Designing a nanobody against ribonuclease VapC

The target is ribonuclease VapC from Bacteroidota: MDKKALILCDTNIIVDYFREDPTIRKELDHIGFDRLSISAVTEAELYQGMYKKETRATKELINKFSIIHIDKYISQRFTQLLFEYYGGRLLIGDAAIAATALDMDLQLYTRNTKDFKFIKGIRLYKPKTNKIPTGH

The starting nanobody, numbered sequentially along its chain, is: QVQLQESGGGLVQAGGSLRLSCAASGIIINVVNVAWYRQTPGKQRERIAIITAEDHTNYVDSVKGRFTISRDDAKNTMYLQMNSLIPEDTAVYYCNLRRVVQKTVKGFWGRGTQVTVSS

Folding the sequences together gives this model.
Amino acid sequence: MDKKALILCDTNIIVDYFREDPTIRKELDHIGFDRLSISAVTEAELYQGMYKKETRATKELINKFSIIHIDKYISQRFTQLLFEYYGGRLLIGDAAIAATALDMDLQLYTRNTKDFKFIKGIRLYKPKTNKIPTGH
Amino acid sequence: QVQLQESGGGLVQAGGSLRLSCAASGIIINVVNVAWYRQTPGKQRERIAIITAEDHTNYVDSVKGRFTISRDDAKNTMYLQMNSLIPEDTAVYYCNLRRVVQKTVKGFWGRGTQVTVSS
Repeated sequence: MDKKALILCDTNIIVDYFREDPTIRKELDHIGFDRLSISAVTEAELYQGMYKKETRATKELINKFSIIHIDKYISQRFTQLLFEYYGGRLLIGDAAIAATALDMDLQLYTRNTKDFKFIKGIRLYKPKTNKIPTGH
Repeated sequence: QVQLQESGGGLVQAGGSLRLSCAASGIIINVVNVAWYRQTPGKQRERIAIITAEDHTNYVDSVKGRFTISRDDAKNTMYLQMNSLIPEDTAVYYCNLRRVVQKTVKGFWGRGTQVTVSS
């Protein structure tokens, strides 16, 4: 194992994992949790959206991932993105996630590629286990 | 402990070239992303080049085609080859890497090396 490149997951991926989506679970297991990361914004969004009875399970889920905090360099890129993509095109949470991916040159794993694909320089992770069979 | 030490800076005439080095200890650099930043007085430090653990490279537009980031795994050293230098390249240049420490991504910096490009 000579490569440890991190992959950044958006919040939707983590929600889908928590809800036991079989496609997402298989893909994250394939990548391996030592390579998986989330923004501190994703952690905040997960707490904002959880029910009280989910508190322990949500914390255990978050602990599987490496956390990337918003330092001053990510913050600077975050505000630049919102300036460049003004007018509601890029939501604040998505901007924070995109800024993290751009500043650290990480691939971003998302099912909502339309929300990110217009961002100059963004690299989107292509799932390896989500194959559509031909000639079954 | 991770330590990064830049070298190779100095005074050069416009149109000239320099090669910066960043020697690393306490970490093997081919398993992390490593980057060059620069800072001019009165401005924030900016990332100008990065090389990923997968050898993917990325540059800001102002240096594309003139600067090349690379690393030598045997020497555990990252380089920045800087060609066709212009006075606007005058800055302190810093090397940077980030690694996971106890489920948190932490950044490490060198002390910087001055590059001065005279017209």

All structures and effects on binding described here are computed, and none is measured.

What happens if the starting nanobody receives N30->R, H56->P and V100->P? Its N30 has no steady partner, H56 rests against target R123, and V100 against target L6 and S66. The variant comes out far behind in the prediction, with no reliable placement on the target. Proline restricts the backbone and cannot donate a hydrogen bond, so it may distort CDR2 or CDR3.

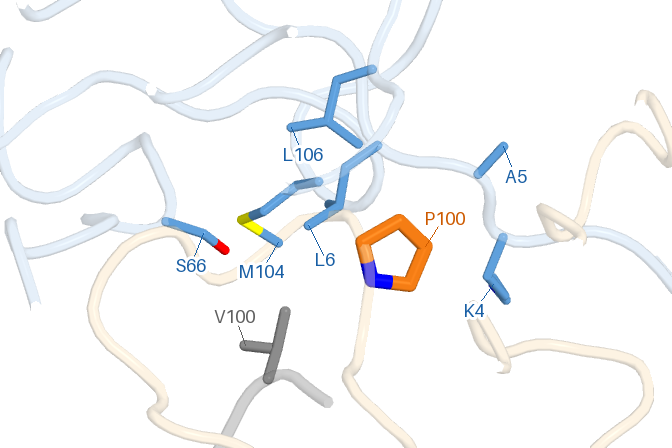
V100->P is laid onto the earlier pose near target L6 and S66, with the old side chain gray, the new one orange and target residues blue. Here and below, any dashes link polar atoms that lie close in one sampled model; only those that persist from model to model count as bonds in the text.

How do V31->P, N33->S and T52->R fare? In CDR1, V31 grazes target D2 and K4 and N33 hydrogen-bonds to the target's M104 backbone, while T52 in CDR2 lies against target D105. The set is computed to be unfavorable. R52 gains a salt bridge to target D105 and P31 meets target M1, but S33 loses the hydrogen bond, and the binder's H56 and V100 lose their packing. Repulsion between R52 and target R123 may also offset the gain.

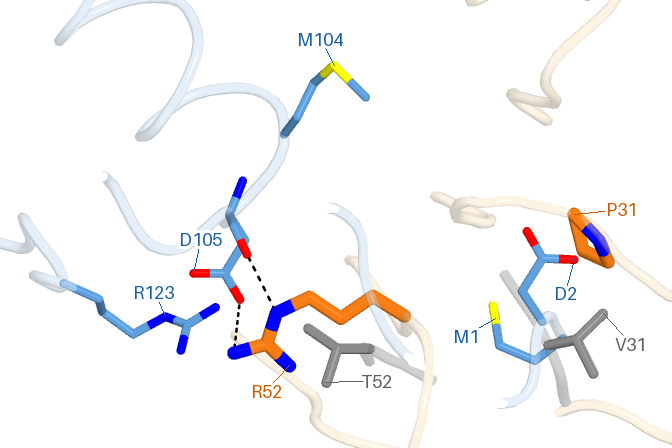
T52->R and V31->P appear with target M1, D105 and R123.

What if V31->P comes with I50->E and R98->E? V31 lightly touches the target's N-terminus, I50 meets target D105, and R98 in CDR3 bridges target D71 and D103 while lying on M104. This trial falls far behind in the prediction and yields no dependable complex. Both glutamates would face acidic residues, making repulsion a likely cause.

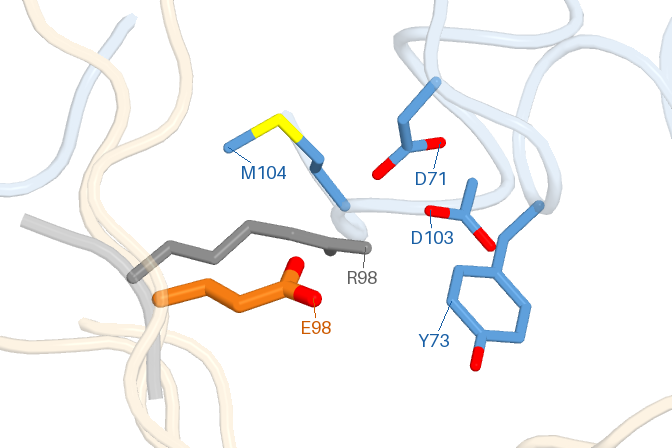
R98->E is overlaid on the earlier pose beside target D71, D103 and M104.

What about V100->I and K103->S in CDR3? V100 sits against target L6 and S66, and K103 pairs backbones with target I67. The pair is computed to be strongly unfavorable, and its position is uncertain. Isoleucine adds just one carbon and serine can make the same backbone bond, so the earlier contacts offer no clear explanation.

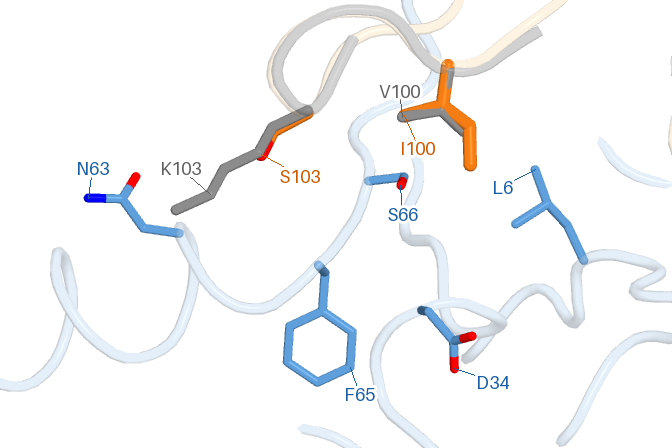
K103->S and V100->I are shown with target L6, F65 and S66.

Where do N58->Y, R98->N and K103->S lead? N58 brushes target D105, R98 pairs with target D71 and D103, and K103 bonds to target I67. They land far behind in the prediction, without a trustworthy binding geometry. Removing two positive charges, one facing target acids, plausibly contributes.

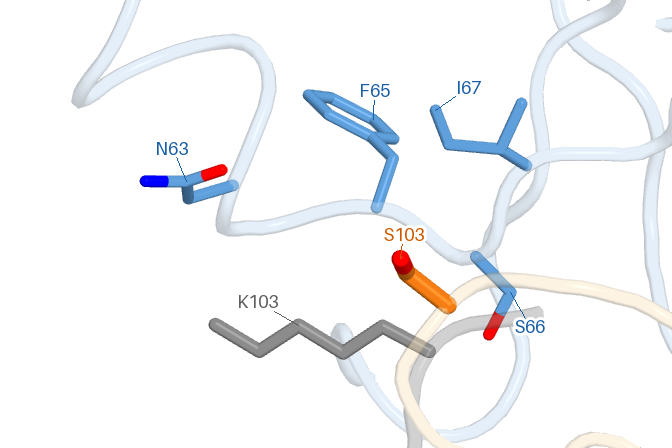
K103->S is placed on the earlier pose near target F65, S66 and I67.

What follows from N33->Q, I50->V and R98->K? The old residues cluster on one target patch, N33 at M104, I50 at D105, and R98 at D71, D103 and M104. This variant comes out far ahead in the prediction and becomes the running best. K98 keeps the bridge to target D71, while Q33 and V50 touch little. The nanobody shifts, however, and its I28 and I29 now meet target M1 and D2, adding a backbone hydrogen bond. That repositioning may explain the gain, though no single substitution can be credited.

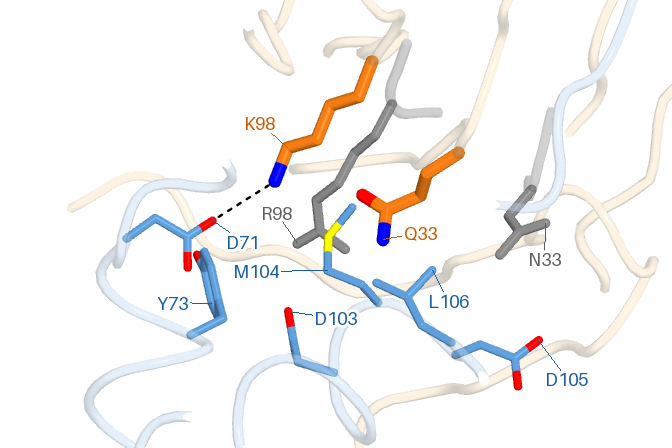
R98->K and N33->Q appear among target D71, D103 and M104.

With those three carried forward, what do I28->L, N30->Y and V31->E do? All three old residues bond to the target's D2 backbone, with further contacts on its M1 or K4. The result is computed to be very unfavorable. None of the new residues holds a steady contact, and the binder's I29, V32 and A53 lose packing too. Tyrosine's bulk or glutamate's charge may disrupt the backbone pairing.

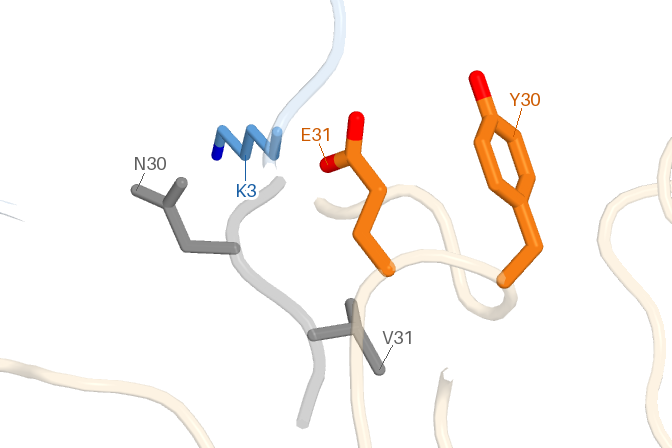
V31->E and N30->Y are drawn near target K3, with the old binder laid onto the new pose.

How about N30->A, K98->Q and V105->G? N30 engages target D2 and K4, K98 bridges to target D71, and V105 bonds to target I67 and leans on I68. The prediction puts this variant far behind, with no convincing placement. Glutamine cannot form a salt bridge, and glycine probably loosens CDR3 while giving up its packing.

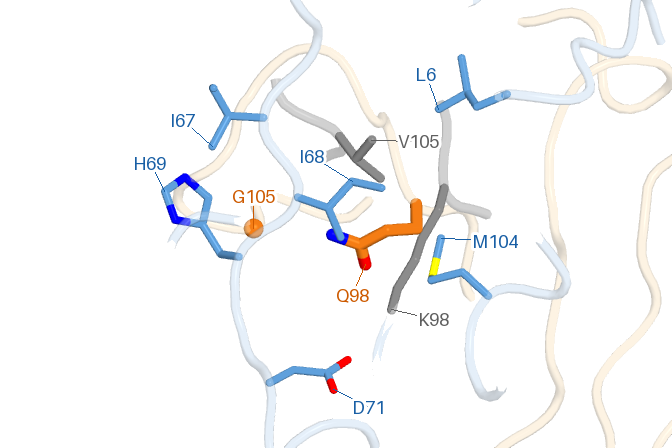
V105->G and K98->Q are set on the earlier pose by target I67, I68 and D71.

And T104->I with V105->P? T104 skims target I67 and H69, while V105 pairs backbones with target I67. These are computed to be highly unfavorable, and no reliable complex emerges. Proline's missing amide hydrogen could break that pairing.

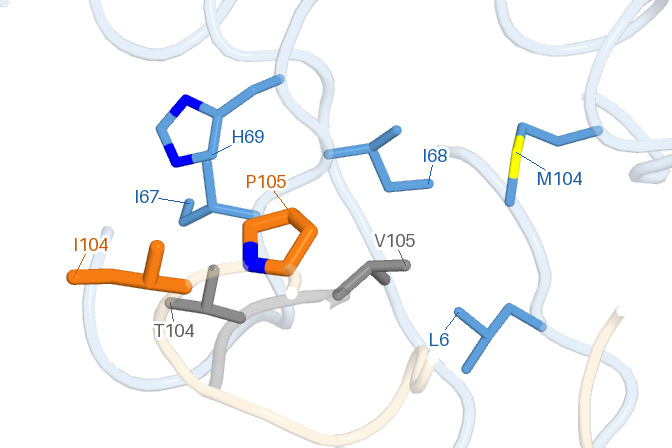
V105->P and T104->I are superimposed on the earlier pose near target I67, I68 and H69.

What comes of V31->L, V34->L and T104->K? V31 touches target M1 and bonds to its D2 and K4, whereas V34 only grazes target M1, and T104 target I67 and H69. The trial ends far behind in the prediction. L31 keeps its backbone bonds and adds target K3, and K104 reaches target H69, but the binder's N30 and T52 lose hydrogen bonds to target K4 and D105. These mixed changes do not readily explain so large a drop.

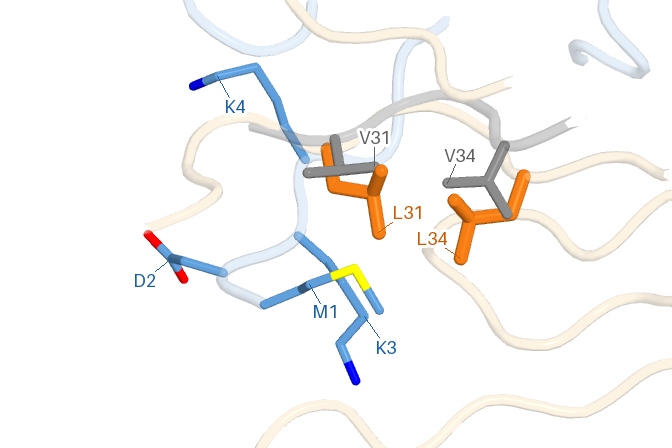
V31->L and V34->L are shown beside target M1 through K4.

How does the design respond to E54->D, K98->R and K103->M? E54 touches target A5 and bridges to its R123 near D105, K98 pairs with target D71, and K103 contacts target K64, F65 and I67. It comes out behind in the prediction. R98 regains target D103 and M104, but D54 leaves target A5, M103 loses the hydrogen bond to the target's K64 backbone, and CDR1 loses bonds to the target's N-terminus. The losses apparently outweigh the gains.

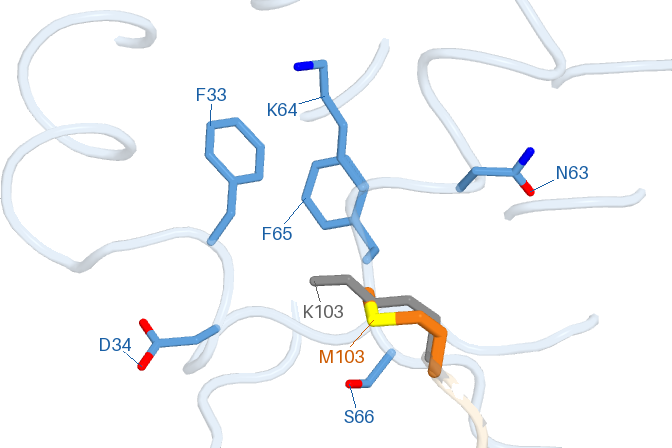
K103->M is drawn with target N63, K64 and F65.

What if E54->D and K103->M, replacing those same residues, come instead with Q33->S, where glutamine brushes target D103 and M104? This combination is computed to be strongly unfavorable. S33 finds no steady partner, D54 and M103 shed the same contacts as before, and the binder's R47 leaves target Y73. Serine may be too small here, but the two trials also differ at position 98.

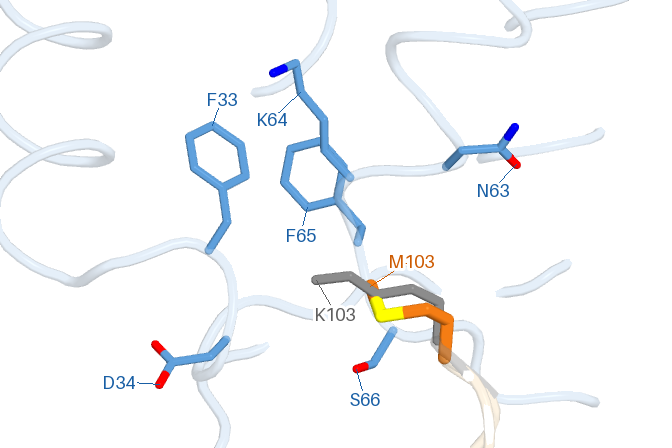
K103->M appears in this variant near target K64, F65 and S66.

What do I29->V, L97->F and K103->I bring? I29 lies on target D2, L97 skims target M1, and K103 bonds to target K64 and I67. They leave the design far behind in the prediction. V29 keeps its contact, F97 has no steady one, and I103 retains target I67 but trades K64 and F65 for N63. The binder's I28 and V105 also lose packing. Lysine's long reach and polar tip may matter at 103.

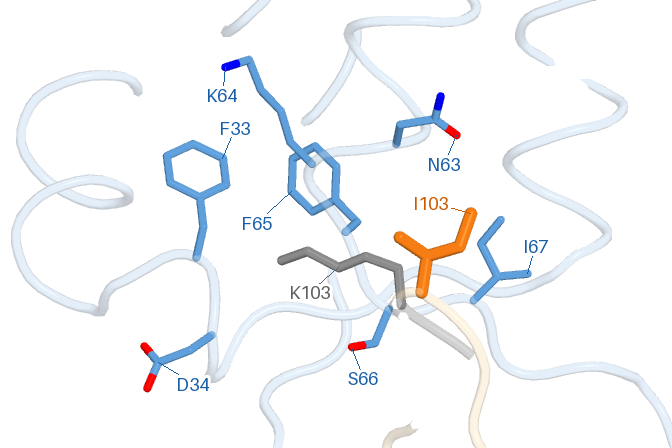
K103->I is shown with target N63, K64 and I67.

Where do Q33->V and V50->I take the design? Q33 only brushes target D103 and M104, and V50 has no steady partner. The pair is computed to be favorable and is kept in the new running best. V33, the restored I50 and the binder's V32 all settle against target M104, with I50 also reaching target D105. These branched hydrophobic side chains probably suit the nonpolar methionine.

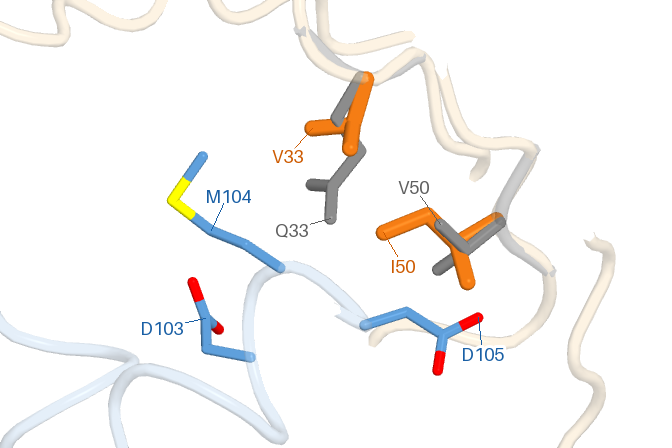
V50->I and Q33->V appear by target D103, M104 and D105, with the old binder laid onto the new pose.

From there, what about V33->P, A53->V and L97->I? V33 rests on target M104, A53 on target K4 and A5, and L97 grazes target M1. The variant comes out far behind in the prediction. V53 adds target K3, but P33 and I97 lack steady contacts, and binder residues 28 to 30 lose contacts with target M1 and D2. Proline may be reshaping CDR1.

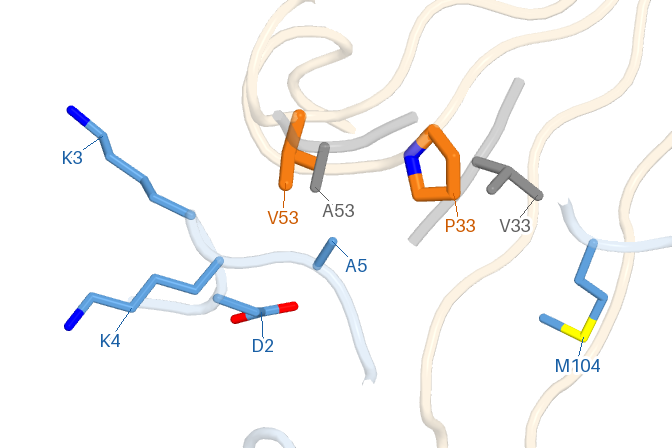
A53->V and V33->P are drawn with target K3, K4, A5 and M104.

What is the effect of N30->R and K103->L? N30 bonds to the target's D2 backbone and touches its K4, while K103 bonds to target K64 and I67. The effect is computed to be very unfavorable, with no dependable placement. Arginine might repel target K4, and leucine's side chain cannot hydrogen-bond.

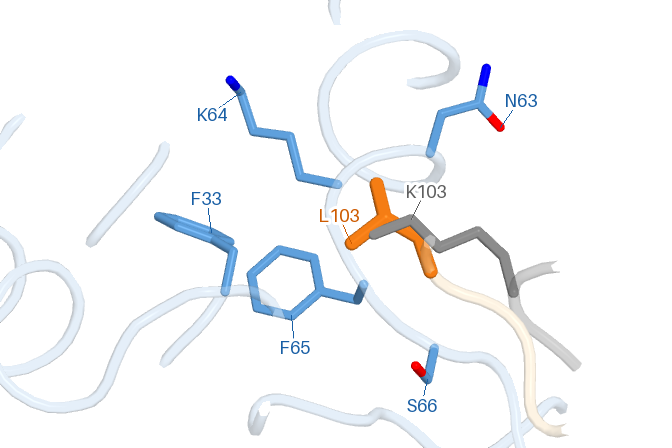
K103->L is shown near target N63, K64 and F65.

The best design overall comes out far ahead of the start in the prediction and differs from it only by N33->V and R98->K: QVQLQESGGGLVQAGGSLRLSCAASGIIINVVVVAWYRQTPGKQRERIAIITAEDHTNYVDSVKGRFTISRDDAKNTMYLQMNSLIPEDTAVYYCNLKRVVQKTVKGFWGRGTQVTVSS

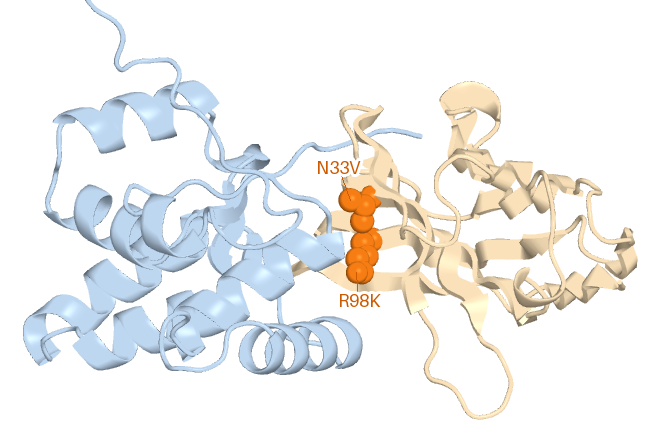
The whole final complex shows the target pale blue, the binder pale orange, and N33->V and R98->K as orange spheres.

What, then, does this target want? The predictions favor backbone pairing at two sites: binder N30 and V31 with target D2 and K4, and binder K103 and V105 with target I67. Between them they favor branched hydrophobic side chains, the binder's V32, V33, I50, V100 and V105, around target L6 and M104. Framework Y37, R45 and W109 cover target Y73, though no trial varies them.

The predictions also favor a positive charge at binder position 98, where the final lysine pairs with target D103, and keeping lysine at 103, which bonds to the target's K64 backbone. They disfavor prolines in the contacting loops, acids facing target D71, D103 and D105, and changes that pull CDR1 off the target's N-terminus. Since every trial combines substitutions, each of these preferences remains an inference.